The antibody Fv studied here covers a mostly helical surface of a GCN5-related N-acetyl-transferase from Cohnella. The patch takes in the exposed face of one helix, the residues that follow it, and a glycine-containing loop that leads into another helix.

Target sequence: MSALYDNGTPEARPEEEIVAEREGNGYILRGVKGRIGQITYTMADADTWIIDHTSVDGEYRGRGLARQLLNFVVEDAREKGRKIIPSCSYALQQFQADPSLSDVWAEGDASRYSDSYSSNGVESR

Starting design: VH: EVQLQQSGAELVKPGASVKLSCKASGYTYTDYTDHWVKQRPGQGLEWIGLITASSGSTYYNEKFKTRATLTVDKSSSTAYMQLSSLTSEDSAVYYCARTDLDSDDSGFDVWGTGTTVTVSS VL: QIVLTQSPALMAASPGEKVTITCSVSSSVNNILLHWYQQKSETSPKPWIYGASNLASGVPIRFSGSGSGTSYSLTISSLEAEDAATYYCQQIYKFRWTFGGGTKLEIK

Predicted structure:
């Protein structure tokens, strides 16, 4: 350990390079050790997306990364004229607590879309 | 250490305005939303409004919408609430608090020290 | 508009007793948006329980939370003198933060 970092010297830590990438219906974040976060959605119908999963590895929390992922999906929805049902806990909390997201918010029950689609006999292969 | 330090007590006359401050430290200010809460003696807690630090976007409880103004100064990590047309009903402790945009806890995880406002006729 | 009704408004209990405080919500809400705070005299509220059942950092394990829909509770399994405080529930719905009226807990 160099004298520059002897625990008695306060220094700003350099931030790890984190890159966002589109992956399927969603986005991922990559850090030096690989994937550290993701957001995914499914298409409930032609105009409605369901955000079903949002996660950021615990050691990366507190840096605004989960919100960055959400913002990517929200901006895509705005561009395409879509609405979002926030089904995962993080997305639900953000939509309930942030008025700026109200333009893309489709209030609804994600299970309603899933149940209706499944009960009509679509068998995935 | 994460802290919200609020300005000192205020004694004001009815009809005046007051501007309270809430200085954040120990975290990346622009990743959070600030909230303001009123507590009158014996009356519990009442939410006033929010301001998103990064954009300055605000949203108010309808009860306060015409009298409260929330602002931020990002360079000093400080939130402000101005409350106008004060009456004795505004005598209270005012708290700032924050929500963490990266947490699955949407509650107020850090509260400020509180500012007592006394409106004296 | 959602109203949170806490019961009782005031109670006293002896050390060692089990204490349960309730929060009734006028319409069903998602429990991840229901939170509890502890406030001692002349201090700021502290986060206590979040998402109905998760203890905030530093909260003793004698505390627990439960509930869903319209009915929520905070329980202290064995009351200690330091637990004397006012407890508030809070919920979030469509950009509205609503608090319950509080339950003041005193030690006999």
């Amino acid at each position: 350990m160099s004298a520059l970092y002897d625990n008695g010297t306060p220094e700003a830590r350099p931030e790890e390079e984190i890159v966002a990438e589109r992956e399927g219906n969603g986005y991922i974040l990559r850090g030096v050790k690989g994937r550290i976060g993701q957001i995914t959605y499914t298409m409930a119908d032609a105009d409605t997306w369901i955000i079903d999963h949002t996660s950021v590895d615990g050691e990366y929390r507190g840096r605004g990364l989960a919100r960055q992922l959400l913002n990517f999906v929200v901006e895509d929805a705005r561009e395409k004229g879509r609405k979002i049902i926030p089904s995962c806990s993080y997305a639900l909390q953000q939509f309930q607590a942030d008025p700026s997201l109200s333009d893309v918010w489709a209030e609804g029950d994600a299970s309603r879309y899933s149940d209706s689609y499944s009960s009509n006999g679509v068998e995935s292969r | 250490e994460v802290q919200l330090q609020q300005s000192g007590a205020e004694l004001v006359k009815p009809g005046a305005s007051v501007k309270l401050s809430c200085k954040a430290s120990g975290y990346t200010y622009t990743d959070y939303t600030d909230h303001w809460v009123k507590q009158r003696p014996g009356q519990g807690l009442e939410w006033i409004g929010l301001i998103t630090a990064s954009s300055g976007s605000t949203y108010y409880n309808e009860k306060f919408k015409t009298r409260a103004t929330l602002t931020v100064d990002k360079s000093s990590s400080t939130a402000y609430m101005q409350l106008s047309s004060l009456t004795s009903e505004d005598s209270a402790v005012y708290y700032c608090a924050r929500t963490d945009l990266d947490s699955d806890d949407s509650g107020f995880d850090v509260w400020g020290t509180g500012t007592t406002v006394t409106v004296s006729s | 508009q959602i109203v949170l009704t806490q019961s009782p408004a005031l109670m006293a209990a002896s050390p060692g007793e089990k204490v349960t405080i309730t929060c009734s919500v006028s319409s069903s809400v998602n429990n991840i948006l229901l939170h509890w705070y502890q406030q001692k005299s002349e201090t700021s509220p502290k986060p206590w329980i979040y998402g109905a059942s998760n203890l905030a950092s530093g909260v003793p394990i004698r505390f627990s939370g439960s509930g869903s829909g319209t009915s929520y509770s905070l329980t202290i399994s064995s009351l200690e003198a330091e637990d004397a405080a006012t407890y508030y529930c809070q919920q979030i719905y469509k950009f509205r933060w609503t608090f319950g009226g509080g339950t003041k807990l005193e030690i006999k």

All structures and outcomes below are computed, and none has been measured in the laboratory. Antibody residues are marked heavy or light and numbered sequentially along each chain.

## Candidate 1

Light I92P+Y93R+F95S rewrites CDR-L3. All three original residues meet target Q96, and light F95 also lies against target A97, D98, P99, S102 and W105. The change seems to hurt predicted binding severely. No reliable pose emerges, perhaps because the aromatic ring is lost or proline distorts the loop.

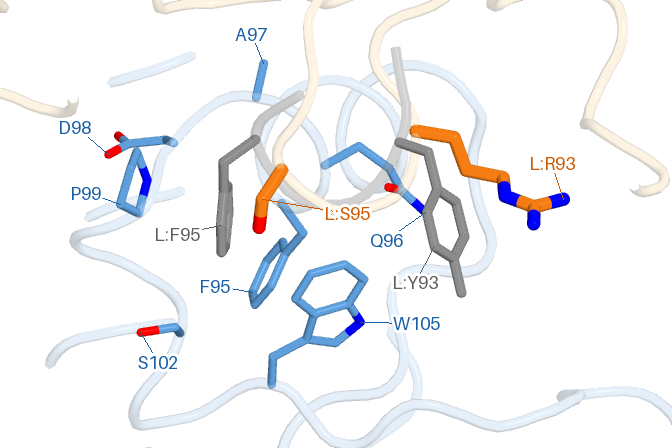
Light F95S and Y93R overlaid on the earlier pose near target Q96, P99 and W105, with old side chains gray, new ones orange and target residues blue. The close-ups each come from a single predicted structure, whose polar contacts are dashed; the text counts only contacts that most of the models share.

## Candidate 2

Heavy Y59D+D104L comes with light I32V. Heavy Y59 touches target P99, the heavy D104 backbone hydrogen-bonds to target Q93, and light I32 contacts target S89, L92 and Q93. If tested, this candidate should come out far behind the starting design. It cannot be placed with confidence, and no single mutation can be blamed.

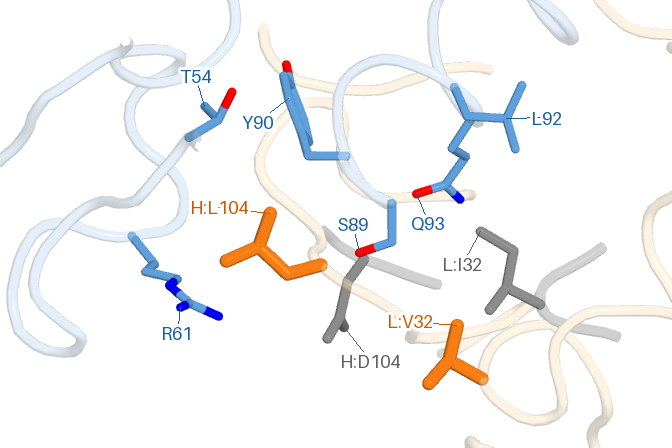
Heavy D104L and light I32V near target S89, L92 and Q93.

## Candidate 3

Heavy T52V alters a CDR-H2 residue with no lasting target contact. Should it be adopted here, the target is predicted to be held much more weakly. The binding mode becomes uncertain, which the contacts do not explain.

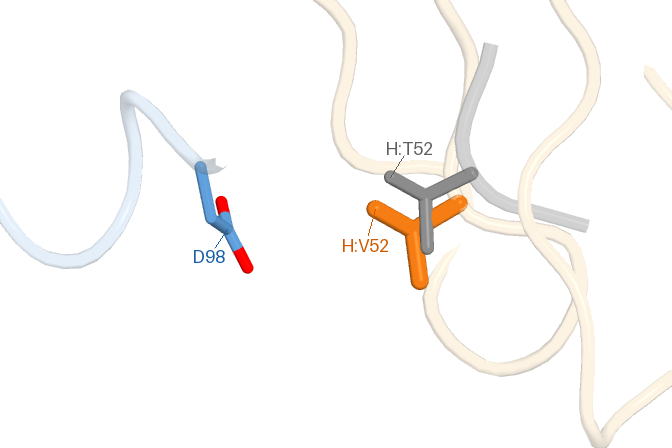
Heavy T52V near target D98.

## Candidate 4

Heavy D105P replaces a CDR-H3 residue that only grazes target Q93. Where it is made, modelled affinity falls steeply. No convincing complex forms; proline may restrict the backbone that positions the neighboring contact residues.

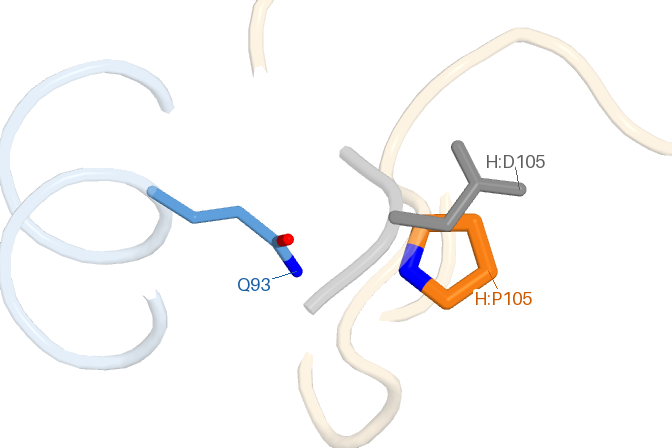
Heavy D105P near target Q93.

## Candidate 5

Heavy L101I+D102E+D104W also changes CDR-H3. Heavy L101 and D104 hydrogen-bond through their backbones to target Y90 and Q93, respectively, while heavy D102 bonds to the target backbone from G62 to R67. The prediction points to a large loss in affinity, with no settled pose. Aspartate suits the exposed amides at the start of a helix, and glutamate may be too long, although the other mutations could contribute.

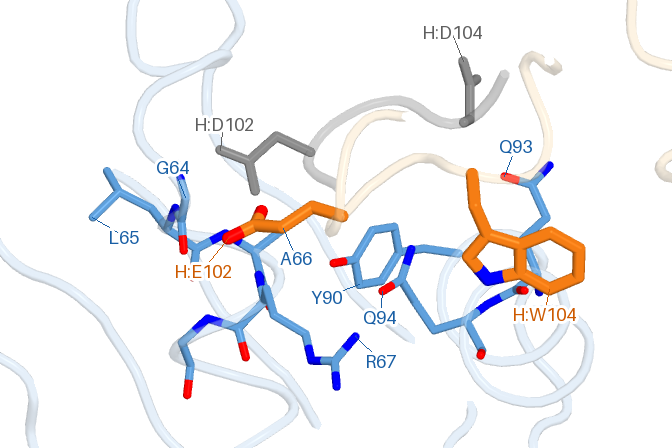
Heavy D102E and D104W overlaid on the earlier pose near target G64, R67 and Q93.

## Candidate 6

Heavy D105N joins light I92W+K94E. Heavy D105 brushes target Q93, light I92 rests on target Q96 and A97, and light K94 forms a salt bridge with target E107. The change appears to do great harm to computed binding and leaves the pose undefined. Charge repulsion and crowding by tryptophan are both plausible causes.

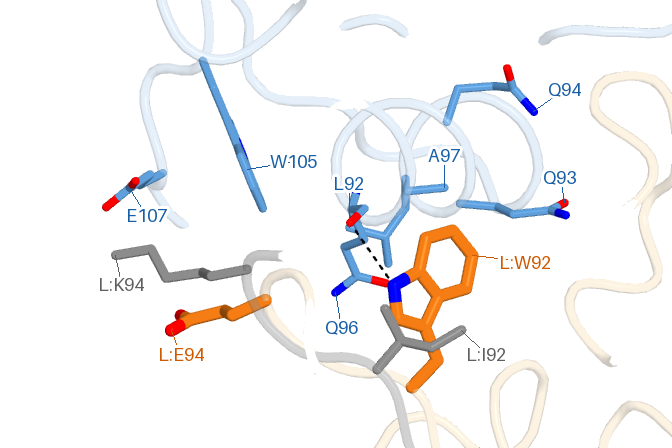
Light I92W and K94E near target Q96, A97, W105 and E107.

## Candidate 7

Light N30V changes a CDR-L1 residue lying against target L92. In a test, it should trail the starting design badly. No dependable pose is found. Valine might seem a good partner for leucine, but the loop may need asparagine's polarity or backbone preferences.

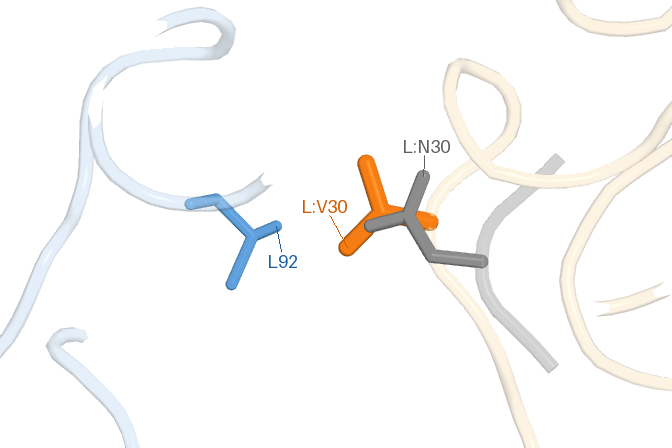
Light N30V near target L92.

## Candidate 8

Heavy L101V accompanies light I32W+I92V. The heavy L101 backbone bonds to target Y90, while the two isoleucines cover target S89, L92, Q93, Q96 and A97. With these mutations adopted, a much weaker hold is expected. The Fv finds no clear placement, possibly because tryptophan is too bulky beside the helix.

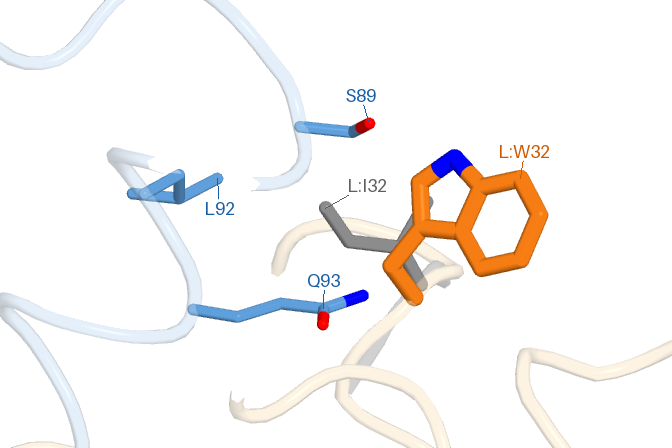
Light I32W overlaid on the earlier pose near target S89, L92 and Q93.

## Candidate 9

Light I32V, now alone, shortens the side chain touching target S89, L92 and Q93. Where it is made, predicted affinity climbs. Valine keeps only the contact with target Q93, but heavy S106 gains backbone and side-chain hydrogen bonds to that glutamine. The smaller residue probably lets the helix settle against CDR-H3. This becomes the best design so far.

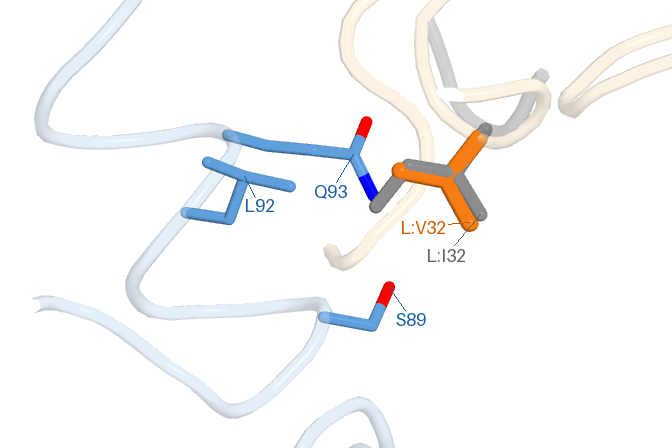
Light I32V near target S89, L92 and Q93.

## Candidate 10

Heavy T33V+S57E and light F95Y are added to candidate 9. Neither heavy residue touches the target consistently, whereas light F95 spans the patch from target Q96 to W105. The computed verdict is a probable loss in affinity. Heavy E57 reaches target P99 and S100 but brings its negative charge near target D98. Light Y95 gives up target A97 and S102, and light V32 leaves target Q93. Either repulsion or lost packing could be responsible.

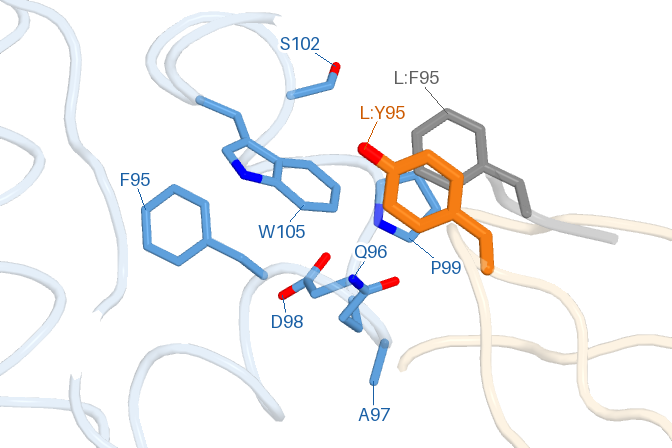
Light F95Y near target Q96, A97, S102 and W105.

## Candidate 11

Light F95Y alone adds a hydroxyl to the ring covering that same patch. This change seems to hurt modelled binding. The backbone hydrogen bond with target Q96 survives, but contacts with target A97 and S102 disappear, suggesting that tyrosine seats less well in this design.

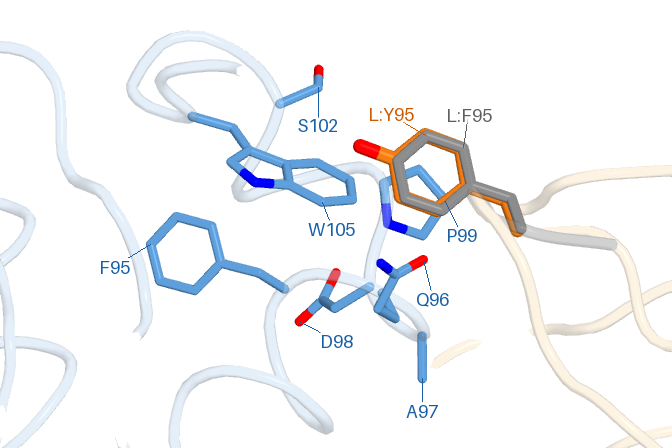
Light F95Y near target A97, P99 and S102.

## Candidate 12

Heavy T52V+S57E, at positions without stable contacts, is combined with light F95Y. If tested, it should finish behind the best design so far. Both new heavy residues reach target P99, but light Y95 sheds the same contacts as before and heavy D102 loses its bond to target R63. The tyrosine may account for part of the deficit.

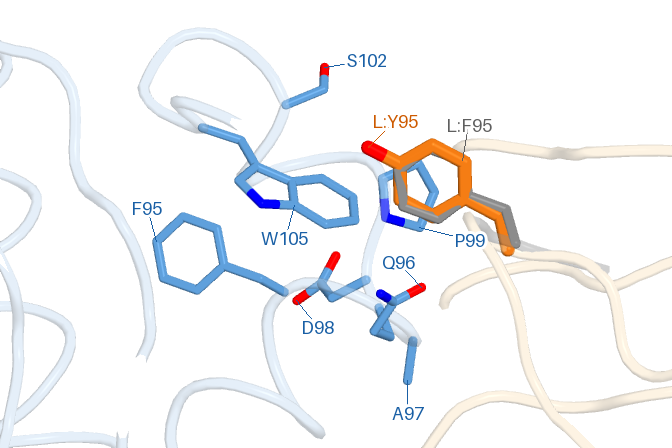
Light F95Y near target Q96, D98 and P99.

## Candidate 13

Light N30S+V32N+F95Y changes residues touching target L92, Q93 and the P99 patch, respectively. Should it be adopted, the predicted grip is far weaker. No trustworthy pose remains. Because light F95Y alone is less damaging, the CDR-L1 mutations probably add to the harm.

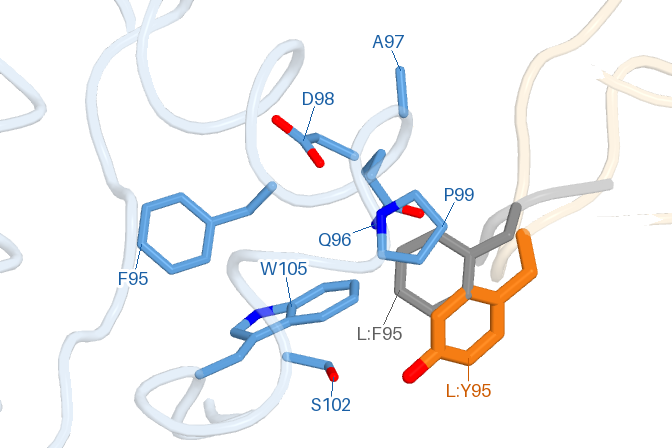
Light F95Y overlaid on the earlier pose near target Q96, P99 and W105.

## Candidate 14

Heavy T52V+S57E+D109A alters three residues that lack persistent target contacts. With these made, computed affinity rises. The pose shifts: heavy V52, E57 and L50 gather around target P99, and heavy Y29 meets target R63 as heavy D102 loses its bond there. Heavy A109 makes no regular contact.

Better enclosure of the proline may explain the gain, though no mutation can take sole credit. Heavy T52V fares badly alone in the starting design, so its effect apparently depends on context. All three are carried forward with light I32V.

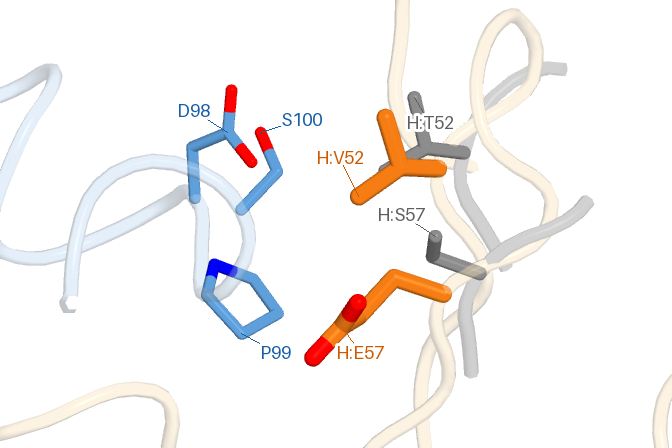
Heavy S57E and T52V near target D98, P99 and S100, with the old binder overlaid on the new pose.

## Candidate 15

Heavy D102I is paired with light I92Y+F95I. Heavy D102 bonds to the target backbone around G64, and both light residues touch target Q96. The change looks very damaging to predicted binding, and the complex is unresolved. Isoleucine cannot supply aspartate's side-chain hydrogen bonds, a likely cause alongside the altered CDR-L3 packing.

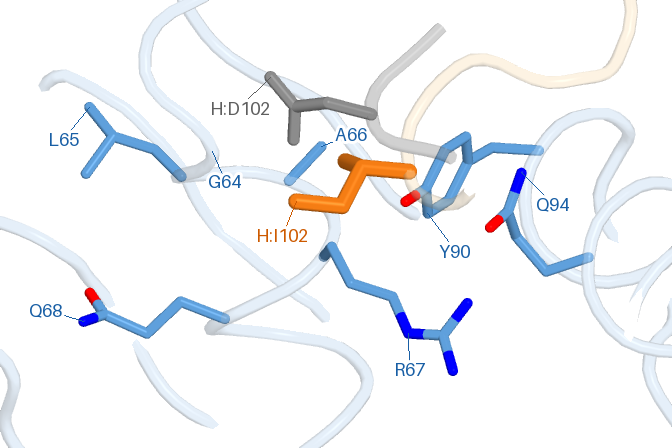
Heavy D102I overlaid on the earlier pose near target G64, L65, A66 and R67.

## Candidate 16

Heavy L101F+D104P comes with the reversion light V32I. The heavy L101 backbone bonds to target Y90 and Q94, and the other two residues engage target Q93. A test should place this candidate far behind the best design so far.

Heavy F101 touches target Q94 but loses those backbone bonds, while heavy P104 keeps its own. Light I32 moves to target S89 and L92. Heavy D102 loses its bond to target R67, and heavy S106 its side-chain bond to target Q93. New contacts from heavy Y29 and D31 apparently cannot offset the thinner hydrogen-bond network.

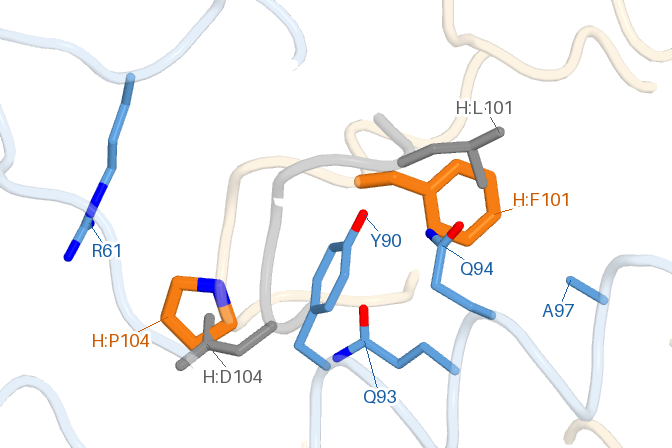
Heavy L101F and D104P near target Y90, Q93 and Q94, with the old binder overlaid on the new pose.

## Candidate 17

Heavy T33V and light Y93N+F95Y are added to candidate 14. Heavy T33 skims target A97, light Y93 skims target Q96, and light F95 covers target Q96, D98, P99, S102 and W105. The prediction reads as a probable gain in affinity. The two glancing contacts stay marginal and light Y95 loses target S102, so these contacts do not explain the result. Since light F95Y is unfavorable alone in candidate 11, its companions or the shifted pose may matter. All three mutations are kept.

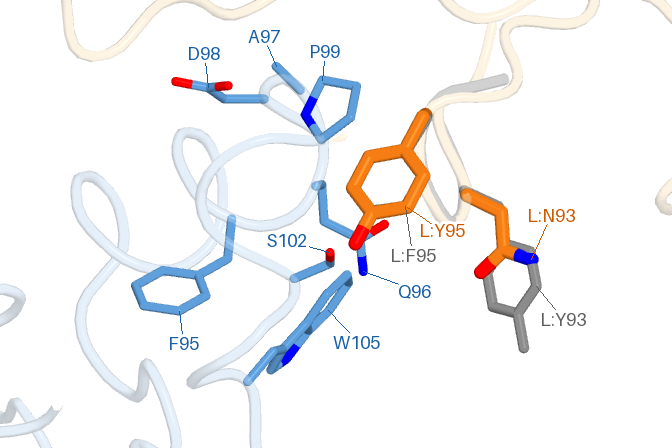
Light F95Y and Y93N near target Q96, P99 and W105.

## The final design

Candidate 17 is the best overall, with a confidently modelled interface and far better predicted binding than the start. It carries heavy T33V+T52V+S57E+D109A and light I32V+Y93N+F95Y.

Final design: VH: EVQLQQSGAELVKPGASVKLSCKASGYTYTDYVDHWVKQRPGQGLEWIGLIVASSGETYYNEKFKTRATLTVDKSSSTAYMQLSSLTSEDSAVYYCARTDLDSDDSGFAVWGTGTTVTVSS VL: QIVLTQSPALMAASPGEKVTITCSVSSSVNNVLLHWYQQKSETSPKPWIYGASNLASGVPIRFSGSGSGTSYSLTISSLEAEDAATYYCQQINKYRWTFGGGTKLEIK

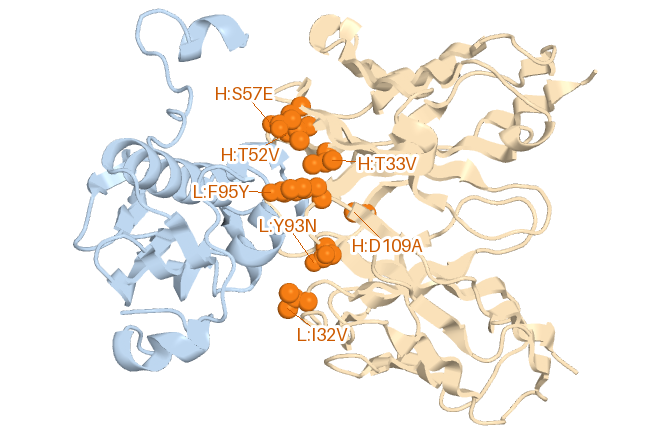
The final complex, with the target pale blue, the binder pale orange and side chains that differ from the start as orange spheres.

The predictions favor a polar anchor in CDR-H3: aspartate at heavy 102 against the target backbone from G64 to R67, with the heavy L101 backbone, D104 and S106 bonding to the helix around target Q93. Beside that helix, they favor asparagine at light 30 and a compact valine at light 32. Target P99 is best surrounded by nonpolar packing from heavy L50 and V52 and an aromatic ring at light 95, with heavy E57 alongside. The choice between phenylalanine and tyrosine may depend on context. Light K94 supplies a positive partner for target E107.

The predictions disfavor proline at heavy 105 and valine at light 30. Less certainly, because the evidence comes from combined mutations, they also disfavor replacing heavy L101, D102 or D104, reversing the charge at light 94, removing the ring at light 95, and putting bulky aromatics at light 32 or 92.